Shaping a minibinder for gamma-L-glutamyl-butirosin B gamma-glutamyl cyclotransferase

Our starting design is a 68-residue minibinder that lays its second and third helices across a Streptomyces enzyme, gamma-L-glutamyl-butirosin B gamma-glutamyl cyclotransferase. All the structures and binding changes here are computed, with nothing measured at the bench.

The starting binder: MDPEIRRYLEEVKREFPEVARRLMRIVRHFYKKFPNPTPEQVRALLRLLQRVAIVFIADEIERRRRAQ

The target: MTGSGLPFFVYGTLLPGRHNHDRFLRGRTSGERPAVLPGALLYEGPGYPYAIEGHGTVHGALVTAAPGSYAELLGILDDLEEYLGPDHPRNLYERVVRRAVPVNGPGSGEPVRAWVYFAAAAVTRSLRTGGTPVPGGNWLTRPPPPAPRTP

Modelled complex:
């Protein structure tokens, strides 16, 4: 049962109010709680962030699959992030278990085991050497993207 | 796919087809998240691809050296 039924810690475009939340999560979750992920750093990607291991804190949410929806949600998120299994050389992300900390409600402050998608090793090396950190590890407080340019 | 992204991937493919395939996975992932990206988002993708390609190419050169 390792990993079965775990919530997902999300930190980017799947957050409530972001454009991929409704595309992939709506109707498939029973709870969404603000949370932080210690031992992680957040970096700019091309309009969505990457999380990596590091000495910092990332802000996000814990998302719990609705009853009967866990396997479907896991498959949807693995497909979205193109996760091909542990340490697969083509992975863009590794799906790992980490301890996230809810910041409100019952049990706030108590670590919860959760799935997290971290950037895969080669992407992580690129980010550490030349990536742009997201201020405060918080994608929600990031300035919105520039308006589209109209020809 | 934006022509500038396609052109860059074709440049990489000429010498490092293995790297180009890995970069294509980043491109596909981007378009899953942004089906209609802005020009600024496309430029950000190109910058990411160029940065990551350095690491992927270095890894591929080492792999070829070990395989002989």
């Amino acid at each position: 049962m390792t990993g079965s039924g775990l919530p997902f810690f999300v930190y980017g475009t799947l957050l409530p109010g972001r454009h991929n939340h409704d595309r992939f999560l709506r109707g498939r979750t029973s709870g969404e709680r603000p949370a932080v992920l210690p031992g992680a750093l957040l970096y700019e990607g091309p309009g969505y962030p990457y999380a990596i291991e590091g000495h910092g804190t990332v802000h996000g949410a814990l998302v719990t699959a609705a009853p009967g929806s866990y396997a479907e949600l896991l498959g949807i998120l693995d497909d979205l992030e193109e996760y091909l299994g542990p340490d697969h050389p083509r992975n863009l992300y590794e799906r790992v278990v980490r301890r996230a900390v809810p910041v409100n409600g019952p049990g706030s402050g108590e670590p919860v085991r959760a799935w997290v998608y971290f950037a895969a090793a080669a992407v992580t090396r690129s980010l550490r050497t030349g990536g742009t950190p997201v201020p405060g590890g918080n994608w929600l407080t990031r300035p919105p993207p520039p308006a589209p340019r109209t020809p | 796919m934006d022509p500038e992204i396609r052109r860059y991937l074709e440049e990489v493919k000429r010498e490092f087809p293995e790297v180009a395939r890995r970069l294509m996975r980043i491109v596909r992932h981007f378009y899953k998240k942004f089906p209609n990206p802005t020009p600024e988002q496309v430029r950000a993708l190109l910058r990411l691809l160029q940065r990551v390609a350095i690491v992927f190419i270095a890894d591929e050169i080492e792999r070829r050296r070990r395989a002989q």

On the binder's helix 2, His29 sits among the target's Tyr48, Glu81, Leu92 and Tyr93, while nearby basic side chains reach the target's Glu81 and Glu82. Helix 3 covers the target's Pro46 and runs on toward its Arg125.

We begin with Arg25Ala, in helix 2. The arginine forms a salt bridge with the target's Glu82 and lies against its Arg90, hydrogen bonding to that residue's backbone. Predicted engagement of the target persists essentially unchanged. The alanine rests on the target's Leu92, and losing the bridge may be offset by relief from a neighboring positive charge. We keep the starting design as the running best.

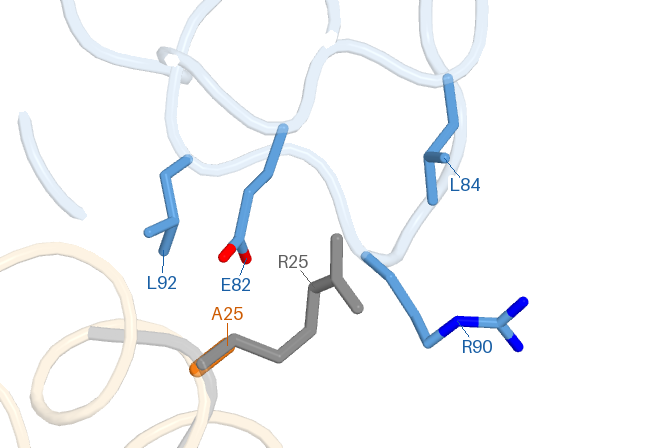
Arg25Ala, with the old side chain in gray, the new one in orange, and the target's Glu82, Leu84, Arg90 and Leu92 in blue. In every panel, a dashed line is a polar contact in that particular model; a bond that most other predictions lack is treated as absent in the text.

Trial 2 pairs Arg43Asn with Leu45Tyr in helix 3. Arg43 has no steady partner, while Leu45 packs against the target's Pro46. This variant is predicted to bind less avidly than the running best. It cannot be placed reliably on the target. Tyrosine may be too bulky beside the proline, but either swap could be responsible.

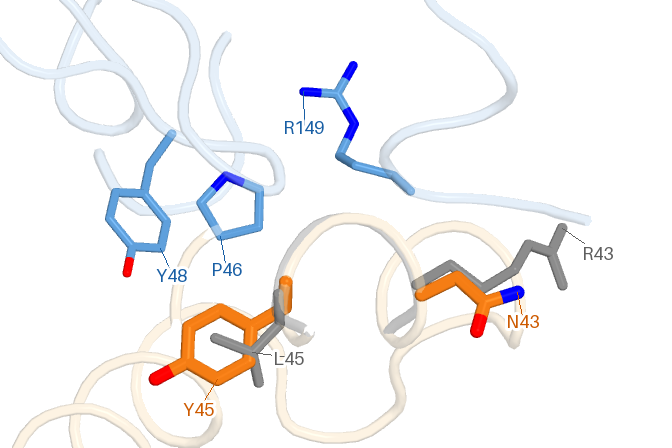
Leu45Tyr and Arg43Asn, with the target's Pro46, Tyr48 and Arg149.

Trial 3 is Gln41Trp, at a helix 3 position that only grazes the target's Pro46. Relative to the running best, it is expected to bind far worse. No dependable bound arrangement emerges, so we can only suspect that the large indole ring lacks room at this edge.

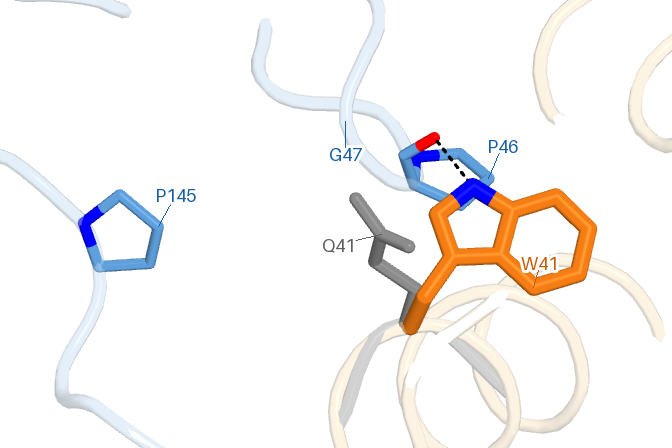
Gln41Trp near the target's Pro46, Gly47 and Pro145.

Trial 4 combines Lys32Glu and Val52Met. Lys32, in helix 2, bridges to the target's Glu82, leans on its Leu80 and hydrogen bonds with its Asp79 and Arg23. Val52, in helix 3, just brushes the target's Ser126. Predicted engagement wanes, and the binder's placement becomes uncertain. A glutamate facing an acidic patch is plausibly repelled, though we cannot separate its effect from the methionine's.

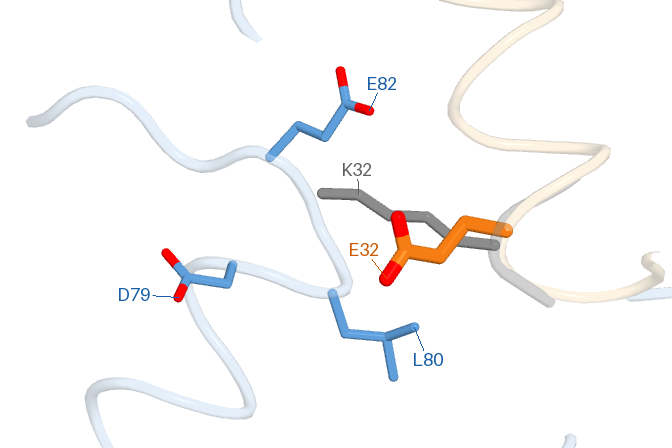
Lys32Glu beside the target's Asp79, Leu80 and Glu82.

Trial 5, Asp59Asn, changes the helix 3 residue that pairs with the target's Arg125. The variant is expected to bind less avidly than the running best. We have no trustworthy structure for it, but asparagine keeps roughly the same shape without the charge, which suggests that the salt bridge matters.

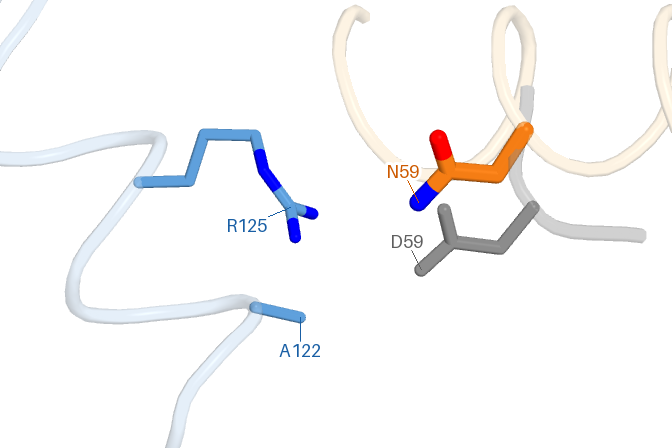
Asp59Asn with the target's Ala122 and Arg125.

Trial 6 brings Ile26His and Lys33Leu into helix 2. Ile26 touches the target's Leu92. Lys33 lies on the target's Tyr48 and Leu80, bridges to its Glu81 and makes a backbone hydrogen bond to its His19. Relative to the running best, this variant is predicted to bind better, and we carry both swaps forward. His26 keeps the leucine contact. Leu33 keeps the packing without the bridge, and its backbone now bonds to the target's Asn20. A hydrophobic side chain may suit that tyrosine and leucine surface better than a charged one, but neither swap is tested alone.

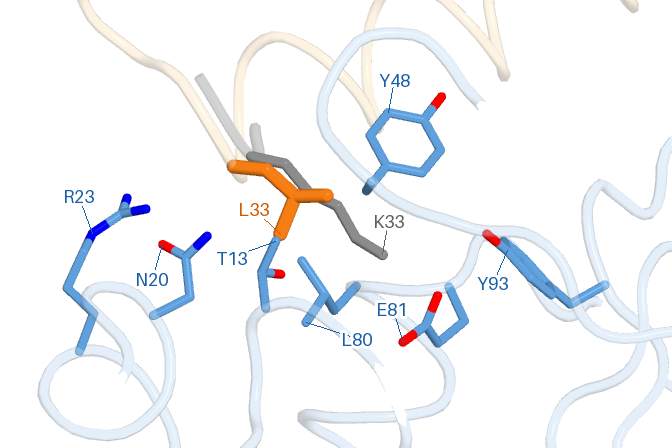
Lys33Leu among the target's Asn20, Tyr48, Leu80 and Glu81.

Trial 7 tries Arg25Trp with Ala44Ser. Arg25 now lies along the target's Glu82, Leu84 and Arg90, keeping its salt bridge, and Ala44 in helix 3 sits on the target's Pro46. Computed engagement weakens. Of the arginine's partners, the tryptophan retains only Arg90, while the serine still meets the proline. Since alanine is tolerated at 25, tryptophan's bulk or serine's polarity seems a likelier cause than the missing bridge.

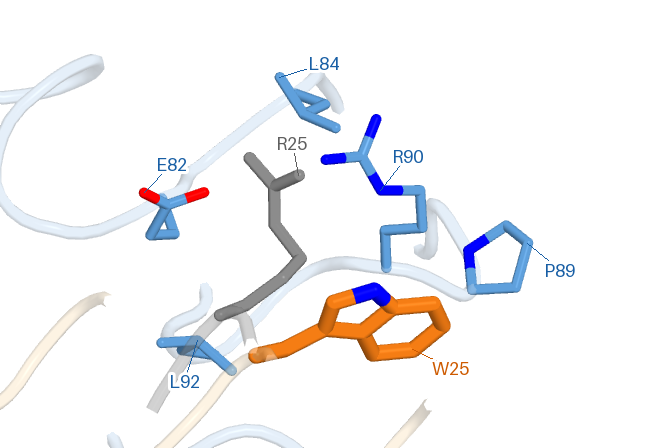
Arg25Trp with the target's Glu82, Leu84, Pro89, Arg90 and Leu92.

Trial 8 is Leu48Phe, where helix 3 presses on the target's Pro46 and Tyr50. The variant is predicted to bind more avidly than the running best, so Phe48 stays. It has the same partners, and a flat aromatic face presumably fits against the proline and tyrosine rings more fully than a branched leucine does.

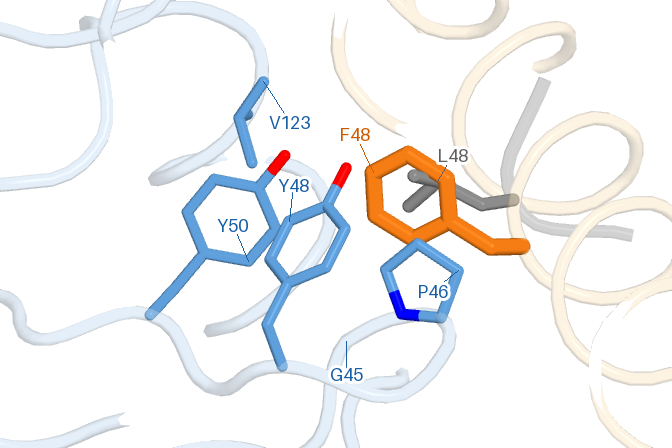
Leu48Phe beside the target's Pro46, Tyr48, Tyr50 and Val123.

Trial 9 is His29Asn. The histidine nestles among the target's Tyr48, Glu81, Leu92 and Tyr93, hydrogen bonding to Tyr48, Glu81 and the backbone of the target's Leu80. Relative to the running best, this variant is expected to bind worse. The asparagine holds on to Leu92 alone, so it appears too small to fill the site.

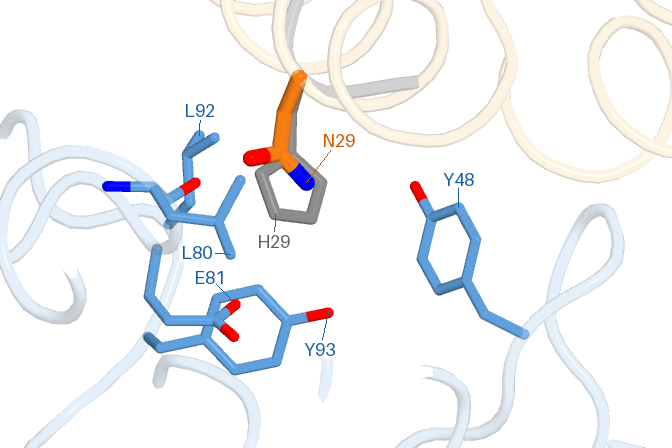
His29Asn among the target's Tyr48, Leu80, Glu81, Leu92 and Tyr93.

Trial 10 changes the same histidine with His29Trp, and adds Ala44Tyr where the alanine now only skims the target's Pro46. Predicted engagement falls sharply. The tryptophan keeps the packing but loses the hydrogen bonds to the target's Tyr48 and Glu81, and the binder's Lys32 lets go of the target's Arg23, Asp79 and Leu80. The tyrosine reaches the target's Pro46 and Pro145. Either large ring may be wedging the binder out of position.

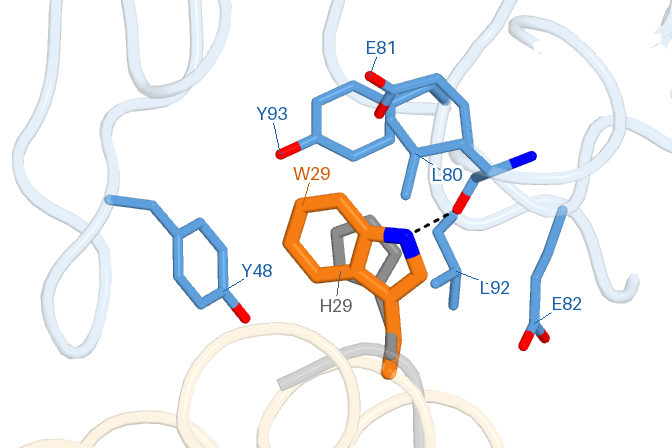
His29Trp with the target's Tyr48, Leu80, Glu81, Glu82, Leu92 and Tyr93.

Trial 11, Ala44Ile, alters only that light contact with the target's Pro46. The variant is expected to bind less avidly than the running best. The isoleucine packs against the proline, and helix 2 even gains polar interactions, so the contacts don't explain the result. Perhaps a small residue lets helix 3 sit closer.

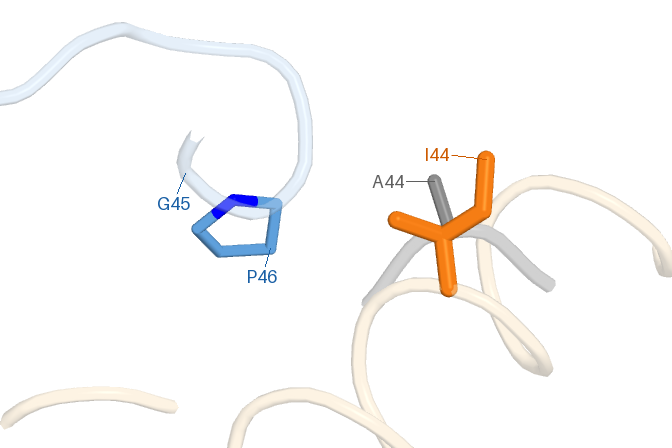
Ala44Ile next to the target's Gly45 and Pro46.

Trial 12 is Arg43Leu, at a helix 3 position with no persistent target contact. Relative to the running best, it is predicted to bind worse. The leucine finds no partner either, leaving the cause unclear, although an exposed site may simply prefer a charged residue.

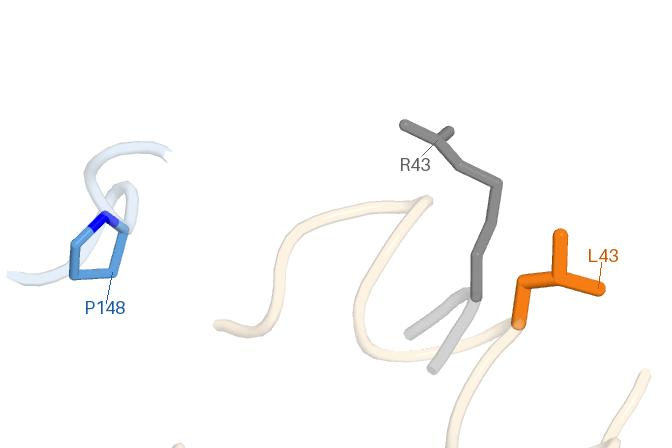
Arg43Leu with the target's Pro148.

Trial 13 joins Pro35Asp to Gln41Arg. Pro35, in the loop between helices 2 and 3, rests on the target's Arg23, and Gln41 now has no regular partner. Predicted engagement intensifies, and both swaps enter the running best. Asp35 forms a salt bridge with that arginine, while Arg41 lightly touches the target's Pro46 and Gly47. The binder's His29 gives up its hydrogen bonds to the target's Tyr48 and Glu81. The new bridge is a tempting explanation, but the swaps arrive together.

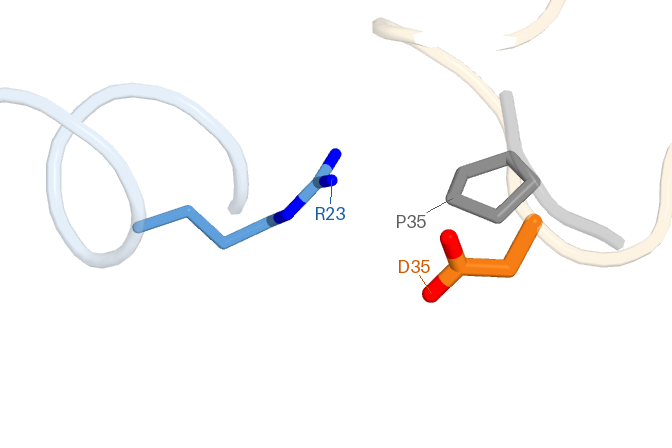
Pro35Asp beside the target's Arg23.

Trial 14 makes Arg25Ala and Asp35Pro, replacing the residues that bridge to the target's Glu82 and Arg23, respectively. The variant is predicted to bind about as well as the running best, which we retain. The proline rests on Arg23 again, the alanine hardly reaches the target, and the binder's Arg28 settles against Glu82. Either both bridges are dispensable or the swaps offset each other.

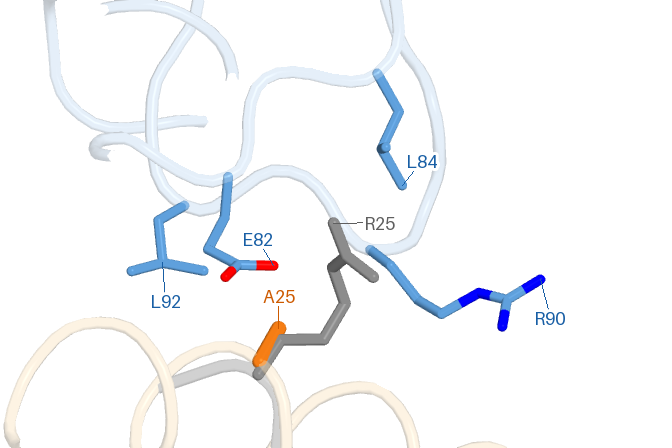
Arg25Ala with the target's Glu82, Leu84, Arg90 and Leu92.

Trial 15 takes Arg25Ala alone, shortening the side chain that lies along the target's Glu82, Leu84 and Arg90. Relative to the running best, it is expected to bind about the same, and Arg25 stays. The alanine makes only faint contact, and the binder's Arg28 again leans on Glu82, perhaps covering for it. With alanine at 25, then, aspartate and proline at 35 fare alike, an indirect hint that Arg41 contributes to the gain in trial 13.

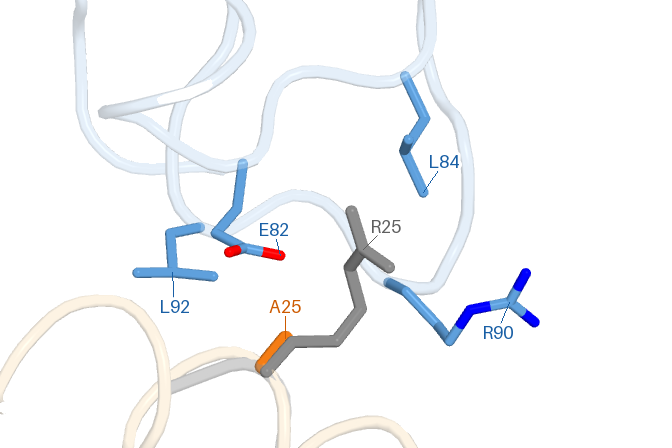
Arg25Ala near the target's Glu82, Leu84, Arg90 and Leu92.

Trial 16 pairs Arg28Met with Val52Glu. Arg28, in helix 2, bridges to the target's Glu82, and Val52 sits at the edge of contact with its Ser126. Modelled engagement drops steeply. The methionine scarcely meets Glu82, the glutamate hydrogen bonds to Ser126, and the binder's Val55 leaves the target's Ala122. The cost could come from the lost bridge, from partly burying a charge at 52, or from both.

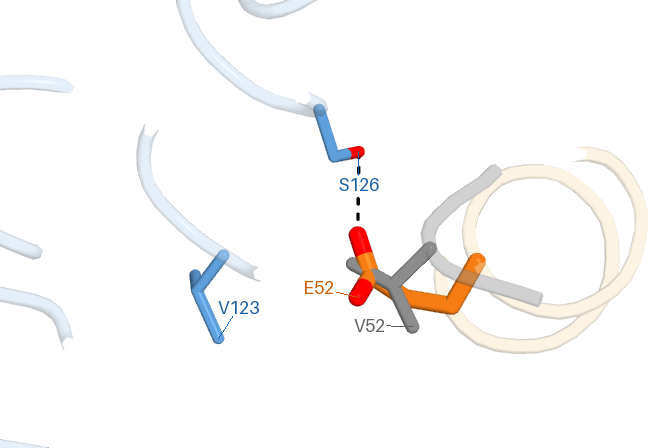
Val52Glu beside the target's Val123 and Ser126.

Trial 17 returns to His29Asn, now that the histidine packs among the same neighbors but hydrogen bonds only to the backbone of the target's Leu80. The variant is predicted to bind less avidly than the running best. The asparagine keeps that bond and adds one to the target's Tyr48, yet its packing shrinks to the target's Leu92. This suggests that the ring's fit matters more than hydrogen bonding.

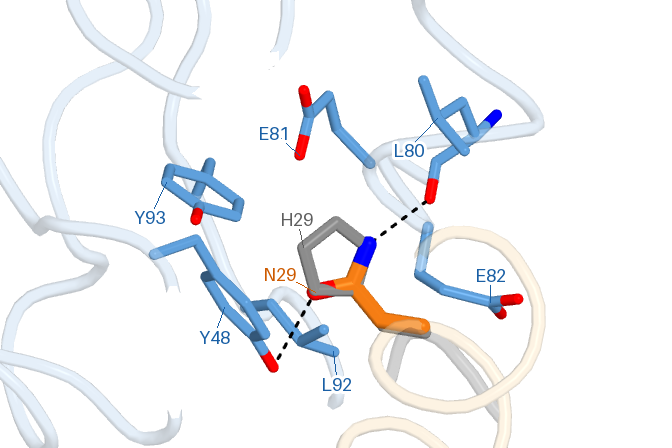
His29Asn with the target's Tyr48, Leu80, Glu81, Glu82, Leu92 and Tyr93.

Trial 18 combines His26Val and Lys32Tyr. His26 hydrogen bonds to the target's Tyr50 and touches its Leu92, while Lys32 bridges to the target's Asp79 and Glu82. Relative to the running best, this variant is expected to bind far worse. No convincing complex is predicted. Valine cannot supply the hydrogen bond, nor tyrosine the charge, and either loss may be to blame.

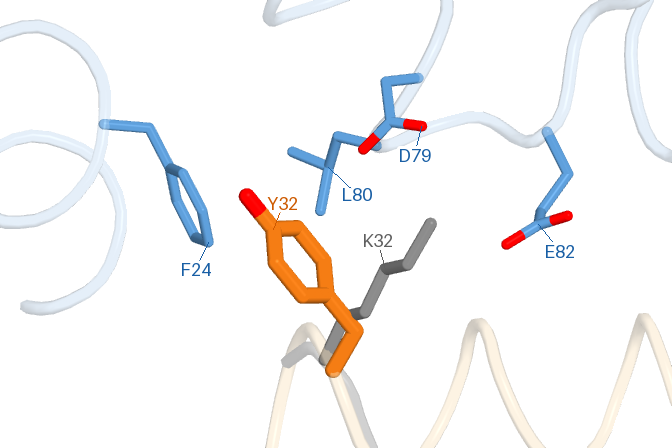
Lys32Tyr, laid onto the earlier design's pose, with the target's Phe24, Asp79, Leu80 and Glu82.

The best design overall comes from trial 13. It carries Ile26His, Lys33Leu, Pro35Asp, Gln41Arg and Leu48Phe, has a confidently modelled interface, and is predicted to bind far better than the start.

Its sequence: MDPEIRRYLEEVKREFPEVARRLMRHVRHFYKLFDNPTPERVRALLRFLQRVAIVFIADEIERRRRAQ

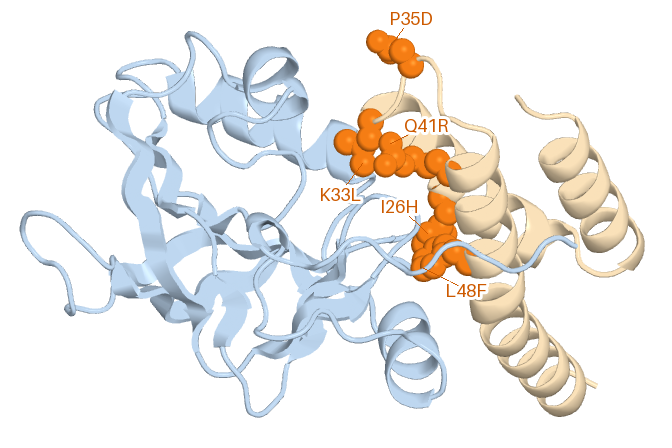
The whole final complex, with the target in pale blue, the binder in pale orange and the side chains that differ from the start as orange spheres.

So what does this target want? On helix 2, the predictions favor a histidine at 29, fitted among the target's tyrosines, and positive charge at 32 and perhaps 28, facing the acidic patch around the target's Glu82. They also favor histidine at 26 with leucine at 33, though the evidence for 26, 28, 32 and 33 comes from paired swaps. On helix 3, they favor phenylalanine at 48 over the target's Pro46 and Tyr50, a small alanine at 44, arginine kept at 43, and a negative charge at 59 for the target's Arg125. Arginine at 41 with aspartate at 35 is favored too, although the salt bridges from 35 and 25 look optional.

The predictions argue against shrinking His29, neutralizing Asp59, enlarging Ala44 or placing tryptophan at 41. More tentatively, they argue against glutamate at 32 or 52 and large aromatic rings at 25, 29, 32 or 45.